Client: A tyrosine lies among the exposed strands of my target, a microcin J25-processing protein McjB C-terminal domain-containing protein from Gammaproteobacteria.

The target sequence is: MINEEWFSELETVLFVLEGCQVDCDGMTYLVSHLLKQANVEHCCMFGYVTEKSSGDVVTPHCWITLPGDYIVDLRLRMWLGDFDHIPHGVFKSSCTPDIVYEGKGLRDSNLDVDTLDMMSDGRLSHVKVPSLFY

My starting minibinder, of 88 residues, is: MKYKKYIKFYFDSADDLKEFLYSNDDVADVLEEKAYDLPDISLEEFIDDLVDFLDDNNSFAFLEGKNISLFITADKNGLFRLDIFYEE

Predicted structure:
Amino acid sequence: MINEEWFSELETVLFVLEGCQVDCDGMTYLVSHLLKQANVEHCCMFGYVTEKSSGDVVTPHCWITLPGDYIVDLRLRMWLGDFDHIPHGVFKSSCTPDIVYEGKGLRDSNLDVDTLDMMSDGRLSHVKVPSLFY
Amino acid sequence: MKYKKYIKFYFDSADDLKEFLYSNDDVADVLEEKAYDLPDISLEEFIDDLVDFLDDNNSFAFLEGKNISLFITADKNGLFRLDIFYEE
């Protein structure tokens, strides 16, 4: 079982990747690689995101879903603006009712570790997903 | 990319989706452009292969054109959804 503290810790460590020169798909692959190494269940998603209040739609967009209705998304603000009401990091989808994610699961990427490390400008080795409780 | 407007269509069969994709001018233009990027394929063959792939795998495709983009999905119940996104 994963508690809310773990999701907050995950967000903190994933912010190391925020400065990487990748779009949402690259970020999704980087984060998925880290989650796989930690044996964390997740799904990579492809689709679109709607801000209901404005009618704005961002597509294509990629993100990660985690257990407990959590989403990982570090690239939505790139399109919808750097505002507090636009989610960023690791967050529960029910806490952002104005932002609707719709999509389908992607199959796993087969990008090798050297490619992923290059995409992260060497940051990948500095990120450790928090241990699930023993 | 950010879009201001989109239209959704639903189809109960692969044949209905194929007919729409071929006959709608704006959609067909996007699909024709994508078919030209592939060797030795006609628009009809491209549409057939695309829709059959989606149906067989309950999958999706995203196709970006100059002025519109298409997101096409197939579910396990044989329902297809086409989202057409317009820049303006």

How do they meet?

Consultant: That tyrosine, Y48, contacts the binder's F71, R81, D83 and F85. Binder F60 and F62 rest against target F46, while the binder's first strand forms backbone hydrogen bonds with target V57 and T59. Every structure and binding effect here comes from computation, not experiment.

Client: Does F to Y at binder position 71 improve complementarity?

Consultant: Yes, predicted binding improves. The ring still lies against target F46, G47 and Y48, and the added hydroxyl hydrogen-bonds to the backbone of target F46 and K104. It seems to add polar anchoring without sacrificing packing. This mutant becomes the working design.

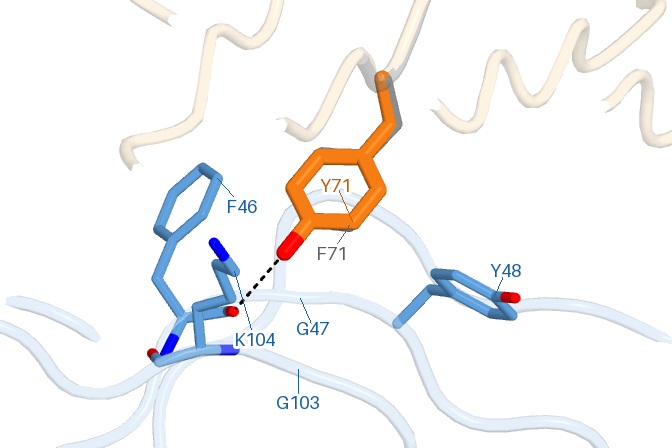
F to Y at position 71, with the old side chain gray, the new one orange, and target F46, Y48 and K104 blue. These views use one predicted model apiece and draw its polar contacts as dashes; the text goes by what most predictions agree on, which may be fewer bonds.

Client: What happens to affinity with M to S at position 1, F to P at 60, F to A at 62 and Y to W at 71?

Consultant: Predicted affinity drops sharply, and no reliable complex emerges. Three rings that cover target F46 change at once, and proline generally disrupts strands, but no single replacement can be blamed.

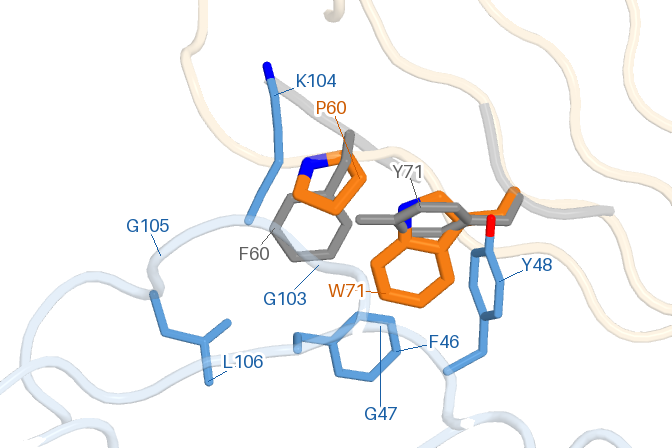
Y to W at position 71 and F to P at 60, near target F46, Y48, K104 and L106.

Client: Does F to Y at position 60 lose or gain affinity?

Consultant: It is predicted to lose a great deal. Binder F60 nestles against target F46, K104 and L106, whereas the mutant cannot be placed with confidence. The hydroxyl may be awkward in this particular sequence, though the contacts don't show why.

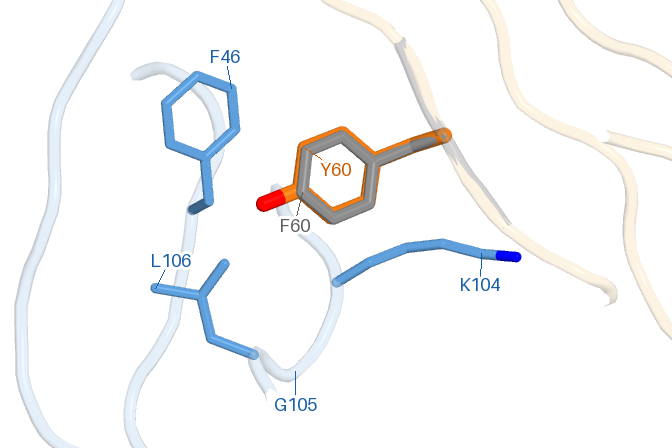
F to Y at position 60, beside target F46, K104 and L106.

Client: Briefly describe the consequence of K to R at position 4, S to Q at 59, D to Y at 83 and F to Y at 85.

Consultant: A steep predicted decline, with no dependable binding arrangement. Binder K4 normally pairs with target D56, and binder D83 and F85 both touch target Y48. Larger side chains might crowd that tyrosine, but the effects are entangled.

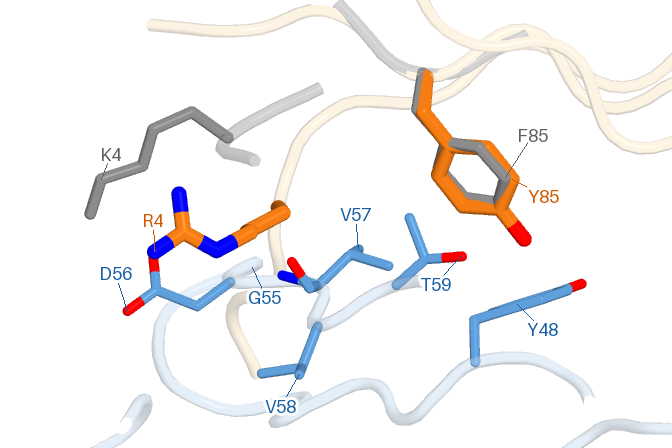
F to Y at position 85 and K to R at 4, near target Y48, D56, V57 and T59.

Client: What would you anticipate from K to I at position 2?

Consultant: A decline in computed binding. Isoleucine still touches target D56 and reaches target W79, but gives up lysine's salt bridge to D56. Here the new nonpolar contact apparently doesn't repay that loss.

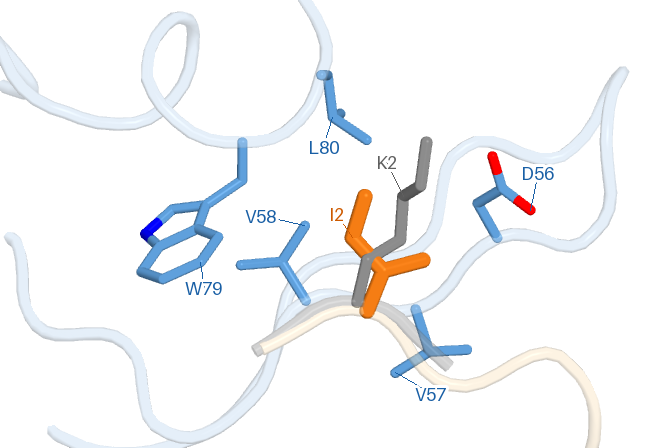
K to I at position 2, beside target D56 and W79.

Client: Is D to Q at position 83 an improvement?

Consultant: No, a large predicted regression. Binder D83 sits against target Y48, and with glutamine the binder's placement becomes uncertain. Either the extra length or the lost charge could matter.

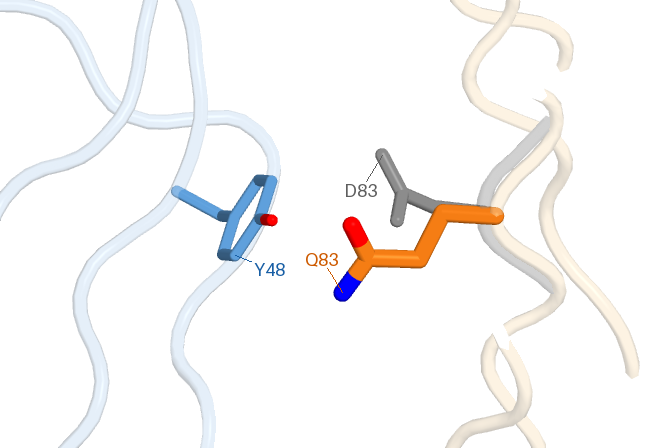
D to Q at position 83, beside target Y48.

Client: Does S to D at position 59 improve the fit?

Consultant: No, modelled binding is about the same. The serine, in a binder loop, only grazes target K104, and aspartate brushes both K104 and R107. Its charge suits these basic neighbours, but the contact is probably too slight to count. The working design keeps serine.

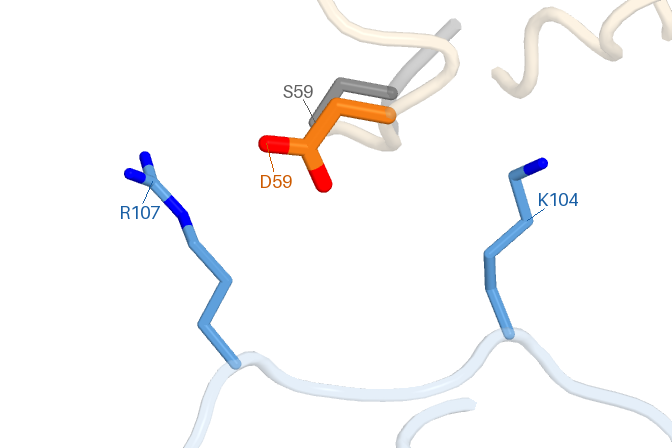
S to D at position 59, near target K104 and R107.

Client: Tell me what P to Y at position 39 does to affinity.

Consultant: It greatly lowers predicted affinity and leaves no trustworthy complex. Binder P39 has no steady contact with the target, so contacts don't explain this. Proline may help shape its own loop.

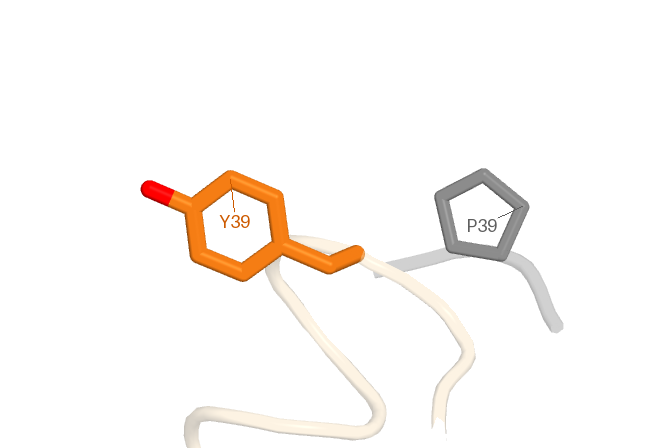
P to Y at position 39, with no target residue nearby.

Client: Is affinity lost or gained with K to Y at position 8, F to R at 60, Y to L at 71 and D to N at 83?

Consultant: A heavy loss is expected, and the bound geometry is unresolved. In the working design, K8 hydrogen-bonds to target Y48 and forms a salt bridge with target E102. This mutant removes that charge, two rings against target F46 and the anchoring hydroxyl at 71. Any of the four replacements could contribute.

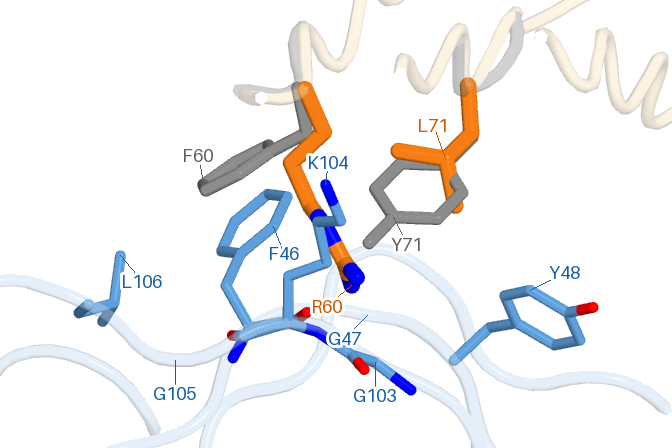
F to R at position 60 and Y to L at 71, near target F46, Y48, K104 and L106.

Client: Sum up D to S at position 83.

Consultant: A severe predicted decline. No convincing complex remains to show whether serine keeps aspartate's contact with target Y48. Since a shorter and a longer neutral residue both fare badly, aspartate's charge and reach may matter together.

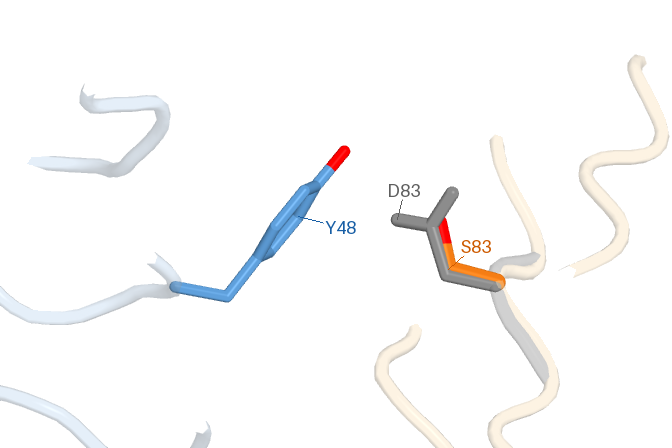
D to S at position 83, beside target Y48.

Client: What would you expect from K to R at position 2, Y to M at 3, S to D at 59 and D to W at 83?

Consultant: Much weaker computed binding, with no settled placement. Binder K2 and Y3 normally lie along target D56, V57 and T59. The replacement at 59 is about neutral alone, and losing binder D83 is a plausible culprit, though it isn't isolated here.

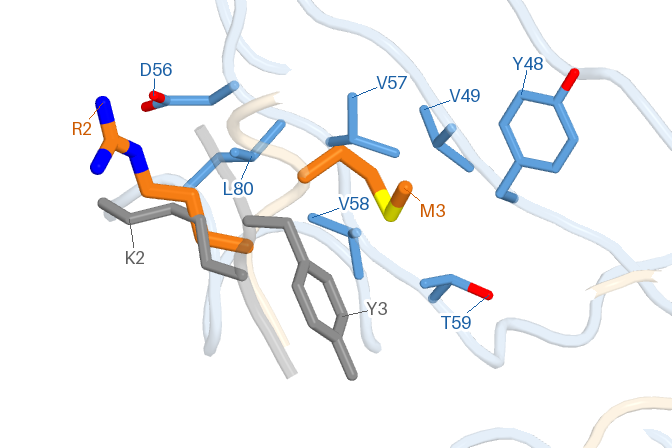
Y to M at position 3 and K to R at 2, near target D56, V57 and T59.

Client: Does F to L at position 60 represent an improvement?

Consultant: No, a predicted regression. Leucine keeps contact with target F46 and K104 but misses L106, and binder T73 no longer rests on target K104. The smaller side chain apparently covers this patch less well than a ring.

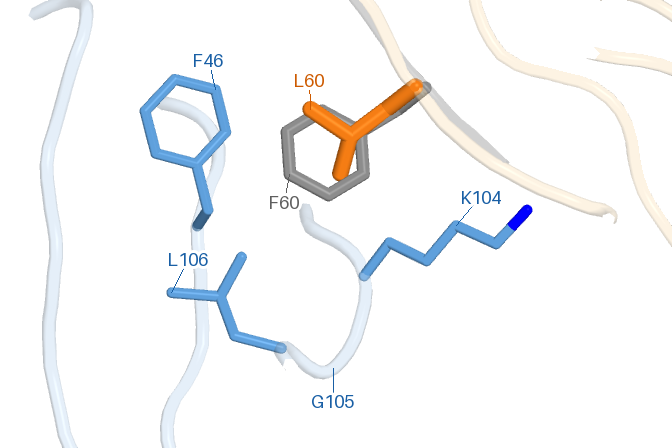
F to L at position 60, beside target F46, K104 and L106.

Client: Does complementarity improve with K to R at position 2, K to T at 4, F to D at 62 and R to P at 81?

Consultant: No, predicted binding worsens greatly, and the new contacts are uncertain. Threonine and proline cannot keep the salt bridges from binder K4 and R81 to target D56 and E102. Aspartate also replaces a ring lying against target F46, T59 and P60, and proline enters a strand. Each could be costly.

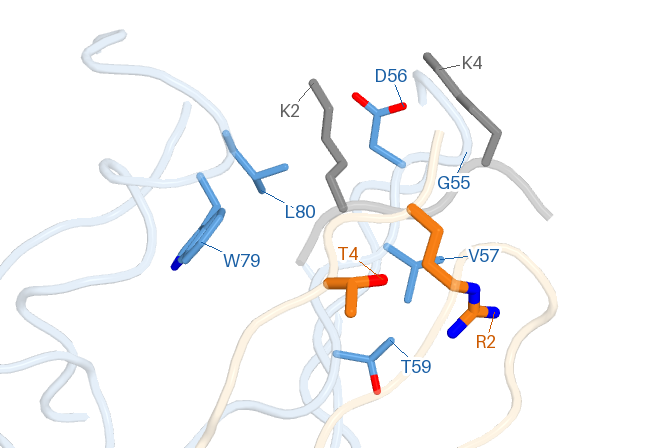
K to R at position 2 and K to T at 4, near target D56, V57 and W79.

Client: What do K to V at position 2, Y to L at 6, F to Y at 60 and A to G at 74 do to affinity?

Consultant: They raise predicted affinity greatly, and all four enter the working design. Binder V2 trades the salt bridge with target D56 for contact with target W79, and binder L6 touches target Y48 as well as V57. Binder Y60 meets target F46 and K104 but not L106, while binder G74 keeps the backbone hydrogen bond to K104. Elsewhere, binder K4 stops packing against target D56, and binder N58 loses a backbone hydrogen bond to target K104.

Tyrosine at 60 fares very badly alone, so context evidently matters. Perhaps the smaller side chains let the surfaces settle differently, but no one replacement earns the credit.

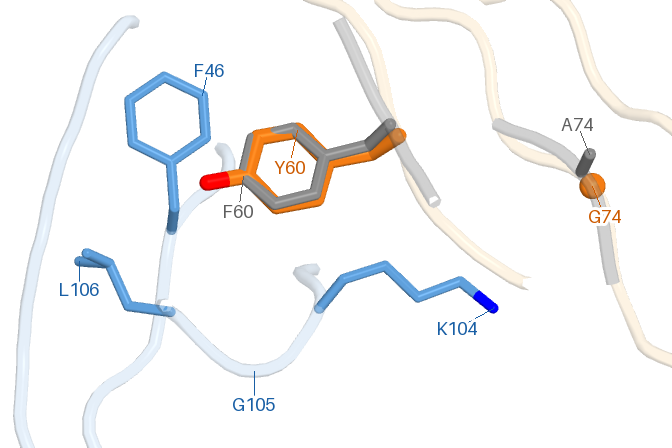
F to Y at position 60 and A to G at 74, near target F46, K104 and L106.

Client: Does F to L at position 85 lose or gain affinity against this working design?

Consultant: It loses substantially in the prediction, leaving no well-defined complex. Binder F85 spans target Y48, V57 and T59. Leucine is also hydrophobic, but probably lacks the broad, flat face needed to cover them.

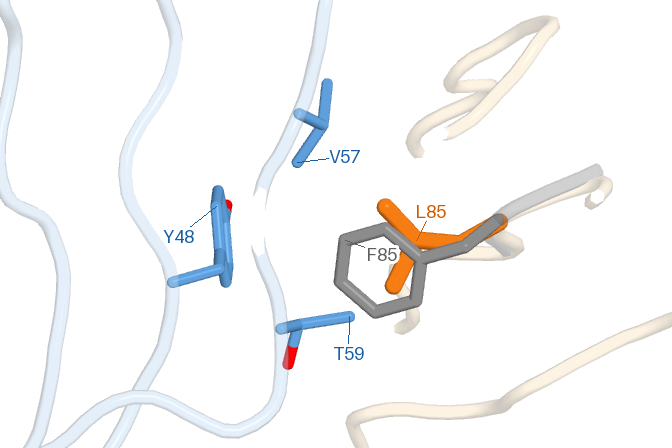
F to L at position 85, beside target Y48, V57 and T59.

Client: What follows from E to Q at position 64?

Consultant: A predicted improvement, so the working design takes it. Neither residue steadily touches the target. Elsewhere, binder F53 now leans on target R107, binder S59 hydrogen-bonds to that arginine, and binder Y60 reaches target L106. Removing the charge presumably acts indirectly, by a route the contacts don't reveal.

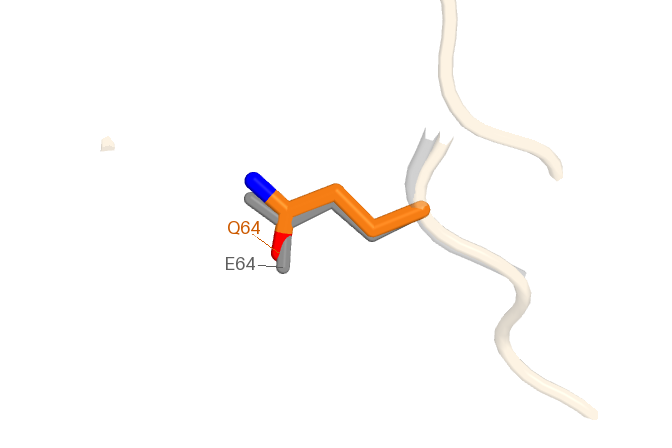
E to Q at position 64, with no target residue nearby.

Client: Which design comes out best?

Consultant: That one, which is predicted to bind far better than the start. It carries K to V at position 2, Y to L at 6, F to Y at 60, E to Q at 64, F to Y at 71 and A to G at 74.

Its sequence is: MVYKKLIKFYFDSADDLKEFLYSNDDVADVLEEKAYDLPDISLEEFIDDLVDFLDDNNSYAFLQGKNISLYITGDKNGLFRLDIFYEE

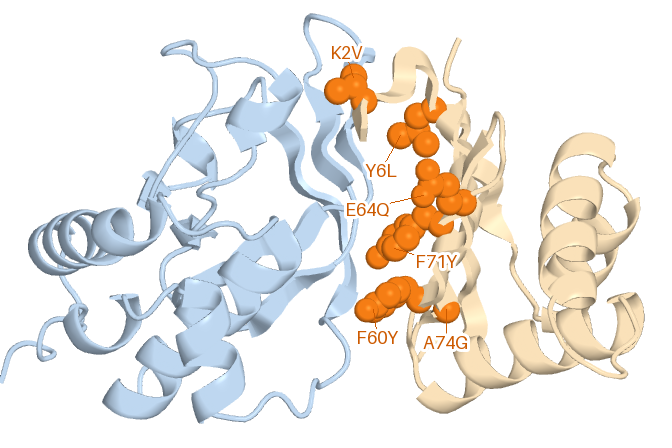
The final complex, with the target pale blue, the binder pale orange and side chains that differ from the start as orange spheres.

Client: So what does this target want from a binder?

Consultant: The predictions favor a first strand paired with target V57 and T59, and aromatic cover over target F46 and Y48. On the binder, that means tyrosine at 71 to reach the target's backbone, phenylalanine at 85, aspartate at 83 and a ring at 60. Binder F62 joins that cover, and binder K4 and K8 pair with target D56 and E102, though none of these three is tested alone.

They also favor glutamine at 64, and binder V2, L6, Y60 and G74 as a set. They argue against leucine at 60 or 85, glutamine or serine at 83, tyrosine at 39, and introducing either isoleucine at 2 or tyrosine at 60 on its own.